Biochemist: This site on a DUF4177 domain-containing protein from Calidithermus mixes greasy side chains with charged ones and exposed backbone. How does a minibinder cover the former while satisfying the latter?

The target: MNYEYKAIQLPRDIEVNARNRDTAAADLLSRVLDAEARQGWEFYRIDTVNTVEPPGCFGALGGAQATYRPLNVVIFRKPRGEG

The starting binder: SEYREIAREVLRALGLTLEDFTVEDMEELMEEYREAREDGEPMFPLEANDKVLYFFFMKKGKVQITVGGKSVIMKEEVFEKVMEAILELLKEAQ

Computed backbone of the complex, before any changes:
Amino acid sequence: MNYEYKAIQLPRDIEVNARNRDTAAADLLSRVLDAEARQGWEFYRIDTVNTVEPPGCFGALGGAQATYRPLNVVIFRKPRGEG
Amino acid sequence: SEYREIAREVLRALGLTLEDFTVEDMEELMEEYREAREDGEPMFPLEANDKVLYFFFMKKGKVQITVGGKSVIMKEEVFEKVMEAILELLKEAQ
Repeated sequence: MNYEYKAIQLPRDIEVNARNRDTAAADLLSRVLDAEARQGWEFYRIDTVNTVEPPGCFGALGGAQATYRPLNVVIFRKPRGEG
Repeated sequence: SEYREIAREVLRALGLTLEDFTVEDMEELMEEYREAREDGEPMFPLEANDKVLYFFFMKKGKVQITVGGKSVIMKEEVFEKVMEAILELLKEAQ
């Protein structure tokens, strides 16, 4: 089976509050999975991509280092049509 | 408004055009945004023209807009004005 893939970047920093602190990540992910399923996409996996944020000019002069920040990507797939 | 050009650039960065939205889509977006802010939701989706747009609330008053593999991040104040600008542009096209 040949598959078509798509990836959706999740934000690094999700705003939470006392009301949703314990459920925010699960709720966010569930909503993405449901929306993609309605479009015919099957969940495949979540990957983490390390990104590099270089220091600014003043940061470099002050001895600051580049910041490595993980970024979560949700990968979906669907079978390619016989075409 | 001065946000018309910004709005066009945001749409372009996301691979969208004004034709992807109706006035009703934008009114729904603005209502969903208001409700999500009021309810403390971490995100909300919007389906328009066979696409799903994701709106994620980030720390420091920012919003990430994601369509497929493309994303744009802006302050909520900017996002609000961009939504208004898109709505204005759509209404003028009628």

Structural biologist: Every structure and outcome here is computed, not measured. Each trial alters the incumbent, the best binder so far.

Biochemist: Is Met58→Tyr with Lys59→Arg predicted to strengthen or weaken binding?

Structural biologist: To weaken it greatly. Met58 rests against the target's Pro11 and Lys59 against its Asp13, but the variant cannot be placed reliably. A rigid ring may fit poorly where methionine flexes, though either substitution could be responsible.

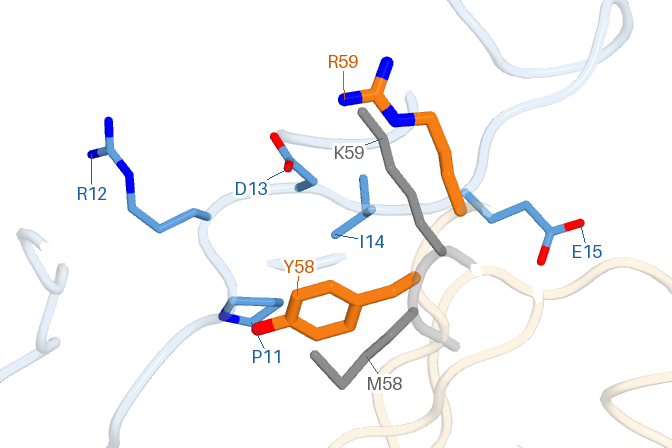
Met58→Tyr and Lys59→Arg near target Pro11 and Asp13, with old side chains gray, new ones orange and target residues blue. These views use one predicted model apiece and draw its polar contacts as dashes; the text goes by what most predictions agree on, which may be fewer bonds.

Biochemist: Would dropping Gln64→Glu mean missing a better binder?

Structural biologist: No, predicted binding is about the same. Glutamate still touches the target's Pro11 but, lacking the amide donor, loses the hydrogen bond to its Gln9 backbone. That bond appears dispensable.

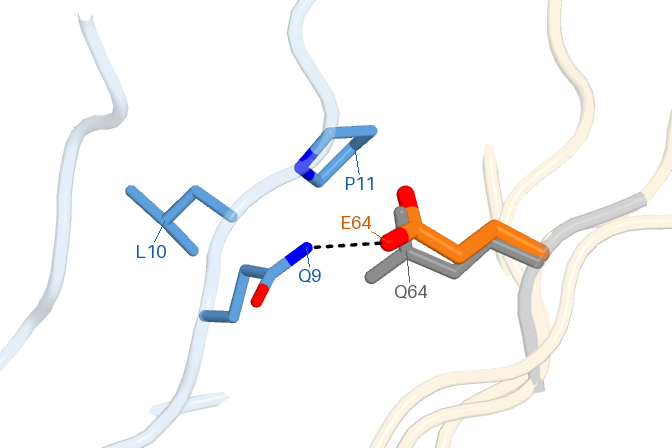
Gln64→Glu beside target Gln9 and Pro11.

Biochemist: Would Tyr54→Phe with Gln64→Phe help or hurt?

Structural biologist: Hurt badly, the prediction says, and no dependable pose emerges. Tyr54 nestles among the target's Ile8, Val32, Ala35 and Glu36, hydrogen-bonding to that glutamate. Phenylalanine lacks the hydroxyl, but a ring at 64 might also crowd the target's Pro11.

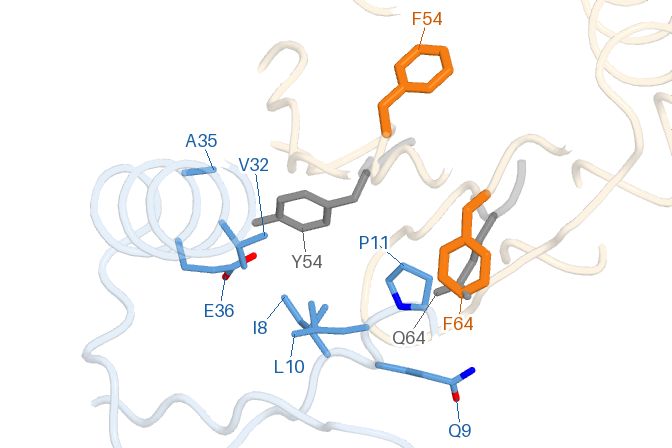
Tyr54→Phe and Gln64→Phe laid onto the incumbent's pose, near target Pro11, Val32 and Glu36.

Biochemist: Does Gly40→Thr with Tyr54→Met strengthen or weaken predicted binding?

Structural biologist: It weakens it sharply, again leaving the placement uncertain. Gly40, in a loop, makes a backbone hydrogen bond to the target's Asn20, and branched threonine may distort that turn. Methionine gives up both ring and hydroxyl at 54. The effects cannot be separated.

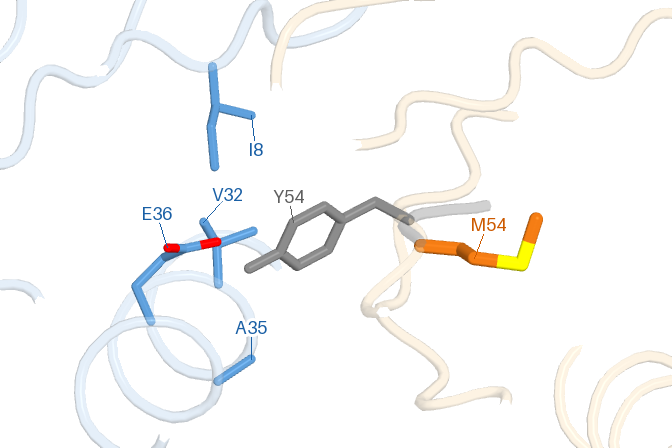
Tyr54→Met laid onto the incumbent's pose, among target Ile8, Val32, Ala35 and Glu36.

Biochemist: I'm tempted to skip Glu31→Arg with Leu53→Ile. Would I miss anything?

Structural biologist: Yes, predicted binding improves, and this becomes the incumbent. Neither position, in the second helix and second strand respectively, touches the target consistently before or after. The binder's Val52 gains contact with target Ala35, but that hardly explains the result.

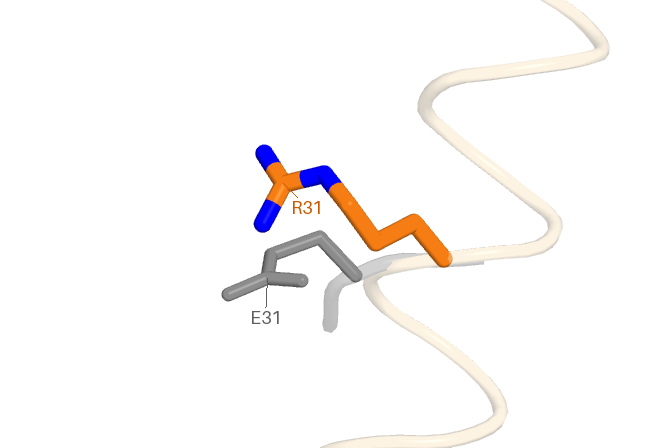
Glu31→Arg on the binder, with no target residue close enough to draw.

Biochemist: Is Phe57→Trp with Gln64→Thr a help or a hindrance?

Structural biologist: A hindrance, as modelled. Tryptophan keeps the backbone pairing with the target's Glu15, but the shorter threonine loses touch with its Gln9 and Pro11. The binder's Phe56 also slips off target Val32. Lost packing is a plausible cause, attributable to neither substitution alone.

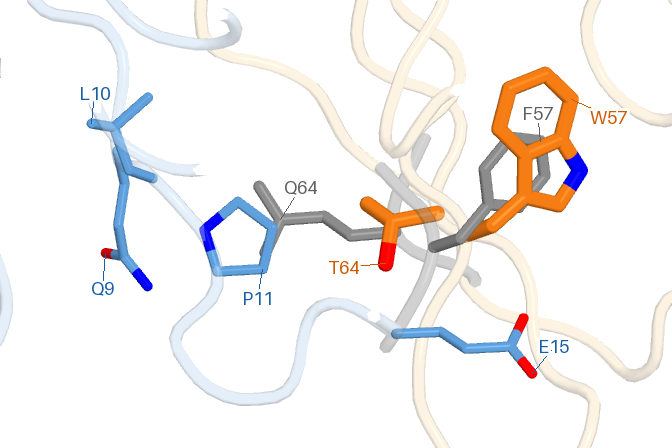
Phe57→Trp and Gln64→Thr near target Gln9, Pro11 and Glu15.

Biochemist: Is Gly69→Met expected to strengthen or weaken binding?

Structural biologist: To strengthen it, so it is carried forward. This loop glycine only grazes the target's Ala7, whereas methionine lies across Ala7, Gln9 and Val73 on the target's strands. A flexible, nonpolar chain probably buries surface that was left uncovered, even as the binder's Gln64 loses its hydrogen bond.

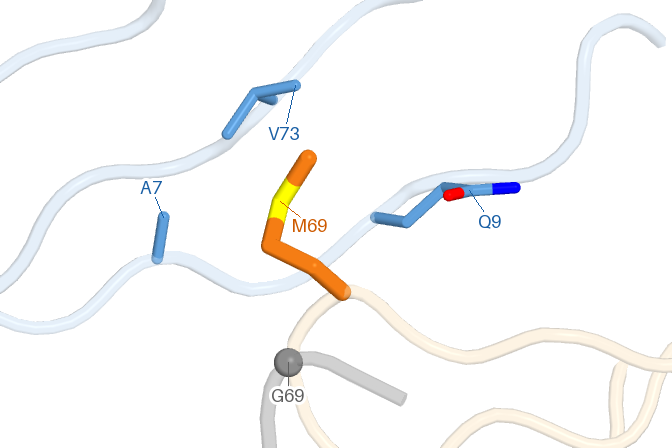
Gly69→Met against target Ala7, Gln9 and Val73.

Biochemist: Would leaving out Pro42→Ser with Leu90→Val cost me a better binder?

Structural biologist: Yes, the pair is predicted to bind better and joins the incumbent. Proline sits against the target's helical Ala24, Asp27 and Leu28; serine meets its Ile14 instead, perhaps because the binder's loop can relax. Position 90, in the third helix, has no lasting target contact either way, but may share the credit.

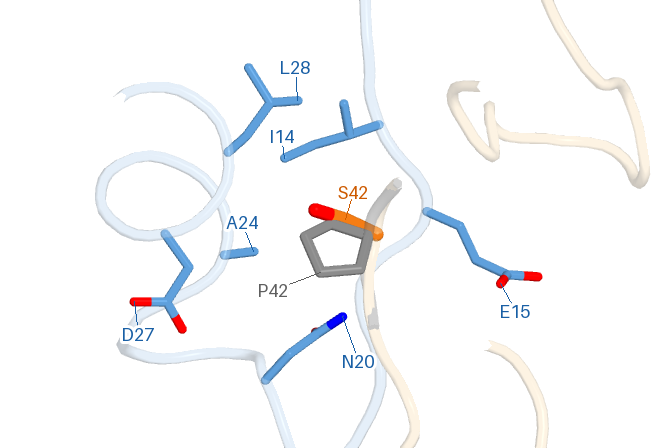
Pro42→Ser among target Ile14, Ala24, Asp27 and Leu28.

Biochemist: Would Asp50→Gly help or hurt?

Structural biologist: Neither, by the prediction. Aspartate and glycine both merely brush the target's Gln39, so this loop side chain seems to contribute little.

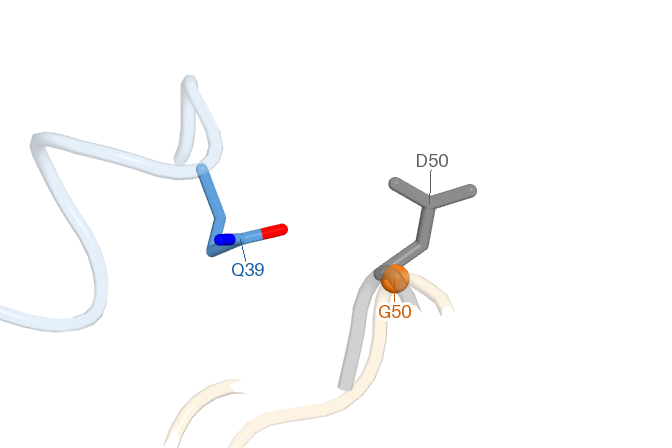
Asp50→Gly near target Gln39.

Biochemist: Which way does Thr66→Ser with Gly68→Asn move predicted binding?

Structural biologist: Hardly at all. Serine trades threonine's packing against target Gln9 for a hydrogen bond to its backbone. Asparagine forfeits glycine's backbone pairing with that same residue, and the binder's Met69 loses some packing. Gains and losses may cancel.

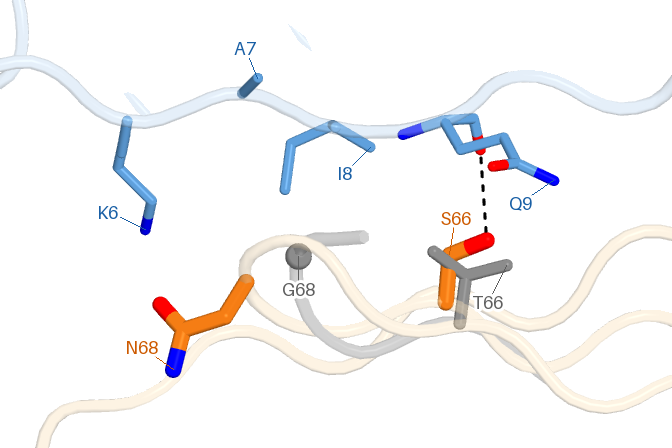
Thr66→Ser and Gly68→Asn alongside target Lys6, Ala7, Ile8 and Gln9.

Biochemist: If I drop Gly40→Ser with Ser71→Glu, do I miss a better binder?

Structural biologist: No, predicted binding falls steeply. Glutamate keeps the fourth strand's hydrogen bond to target Gln9 and adds packing there. But Ser40 loses the bond to target Asn20, and nearby binder residues Arg37, Glu38 and Ser42 let go of the target's Glu15, Arg19 and Ile14, respectively. Both variants replacing Gly40 fare badly, suggesting the loop needs glycine, although neither isolates it.

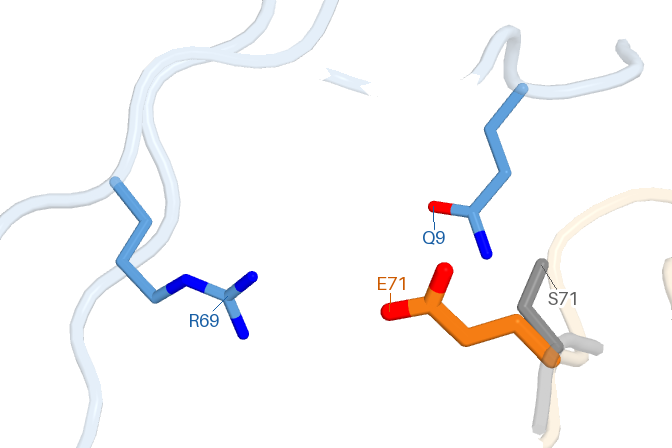
Ser71→Glu near target Gln9 and Arg69.

Biochemist: Would Val52→His help or hurt the interaction?

Structural biologist: It is predicted to hurt. Valine touches the target's Gln39; histidine also reaches its Ala35 and Glu36, hydrogen-bonding to Glu36 and Gln39. Yet the binder's Tyr54 loses packing against that glutamate, and its Glu47 loses a salt bridge to target Arg38. The larger ring seems to displace more useful interactions.

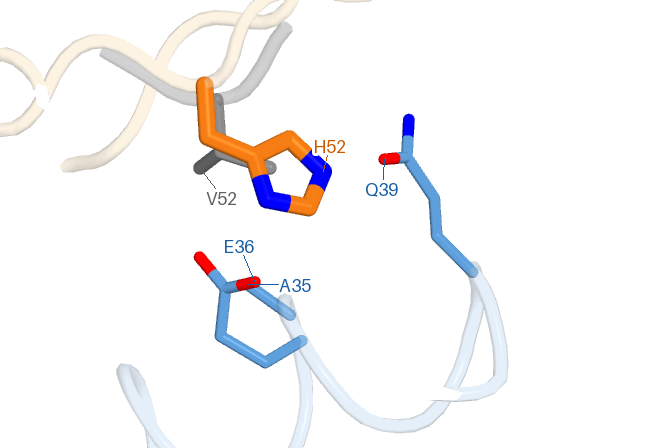
Val52→His beside target Ala35, Glu36 and Gln39.

Biochemist: Is Lys59→Arg alone predicted to strengthen or weaken binding?

Structural biologist: Neither. Both residues lie against target Asp13 and hydrogen-bond to it through the binder's backbone, which either long, basic side chain allows. That points to Met58→Tyr as the trouble in the first trial, though the incumbent has since changed.

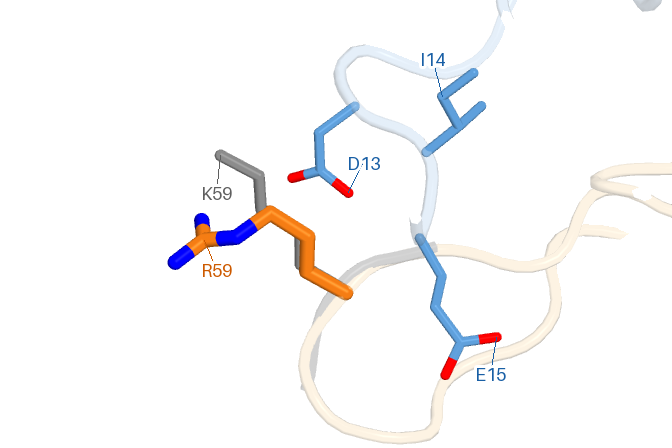
Lys59→Arg near target Asp13, Ile14 and Glu15.

Biochemist: Would I lose a better binder by omitting Asp50→Gly with Met74→Leu?

Structural biologist: No, computed binding stays about level. Position 50 still only skims target Gln39, and neither methionine nor leucine at 74, in the fourth strand, engages the target steadily.

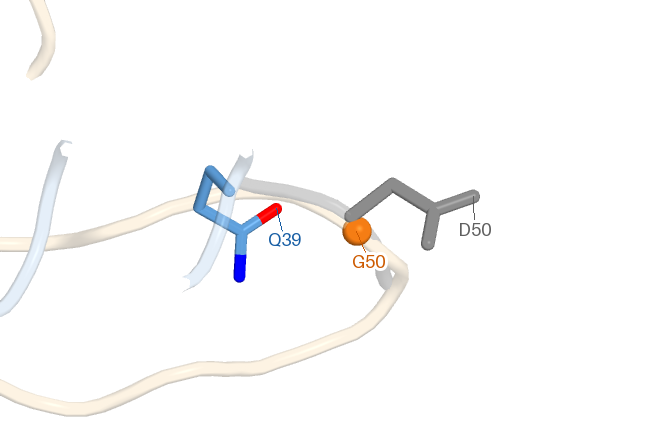
Asp50→Gly next to target Gln39.

Biochemist: Does Pro45→Asp with Ser71→Ala help or hurt?

Structural biologist: Neither, as modelled. Proline in the first strand makes only glancing contact with the target's helix, while aspartate forms a salt bridge with its Arg38. Alanine gives up serine's hydrogen bond to target Gln9, but the binder's Thr66 and Met69 gain bonds to that residue, possibly compensating.

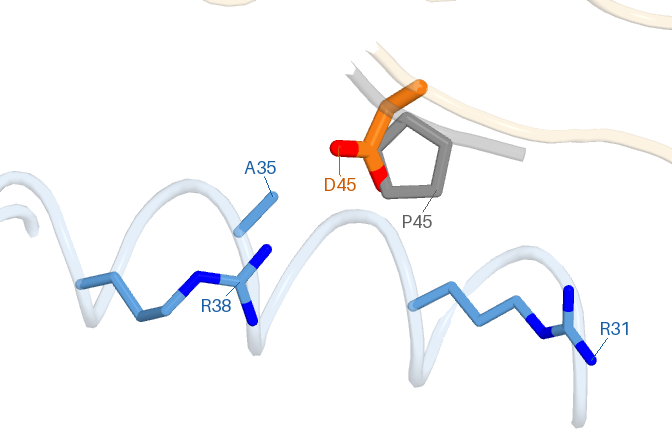
Pro45→Asp near target Arg31, Ala35 and Arg38.

Biochemist: Does Pro45→Asp by itself strengthen or weaken predicted binding?

Structural biologist: It stays about the same. The bridge to target Arg38 forms again, while the binder's Met69 and Ser71 lose contact with target Gln9. An exposed ion pair may scarcely repay the cost of shedding water, and the binder's Glu47 already pairs with that arginine.

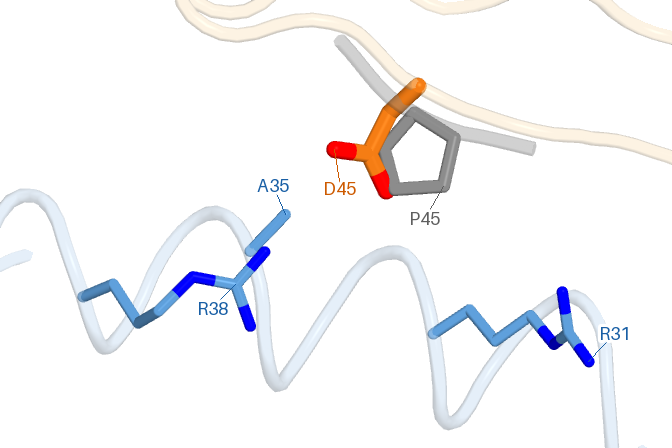
Pro45→Asp facing target Arg31, Ala35 and Arg38.

Biochemist: Which design comes out best overall?

Structural biologist: The one carrying Glu31→Arg, Pro42→Ser, Leu53→Ile, Gly69→Met and Leu90→Val. Its interface is modelled with confidence, and its predicted binding is far better than the starting binder's.

Its sequence: SEYREIAREVLRALGLTLEDFTVEDMEELMREYREAREDGESMFPLEANDKVIYFFFMKKGKVQITVGMKSVIMKEEVFEKVMEAILELVKEAQ

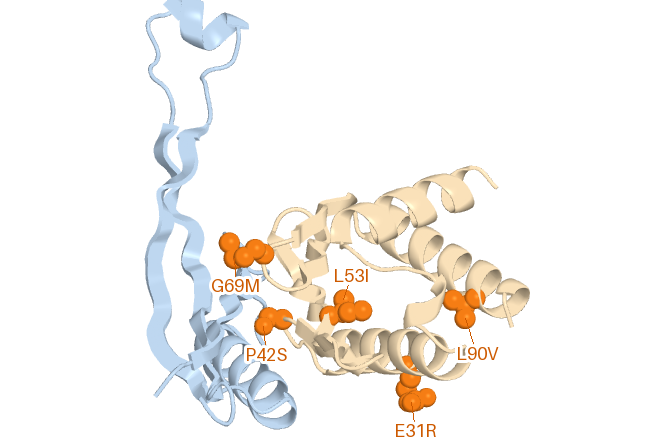
The final complex, with the target pale blue, the binder pale orange and side chains that differ from the start as orange spheres.

Biochemist: So what does this target want from a binder?

Structural biologist: The predictions favor a nonpolar center with polar anchors around it. The binder's Met43 and Phe56 cover the target's helix around Leu28, flexible Met58 meets its Pro11, and Tyr54 offers a ring to its Ile8, Val32 and Ala35 and a hydroxyl to its Glu36. Methionine at 69, covering target Ala7, Gln9 and Val73, is the one gain traced to a single substitution.

Around these, the binder's Gly40, Phe57, Lys59 and Gly68 make backbone hydrogen bonds, while its Arg37, Glu41 and Glu47 pair with the target's Glu15, Arg31 and Arg38, respectively. In the binder, the predictions favor compact valine at 52, glutamine or glutamate at 64 and, tentatively, serine at 42.

They argue against histidine at 52 and, on evidence from paired substitutions, against replacing Gly40 or Tyr54 or putting tyrosine at 58. Extra hydrogen bonds or salt bridges at the rim bring no predicted gain here when existing contacts are lost along the way.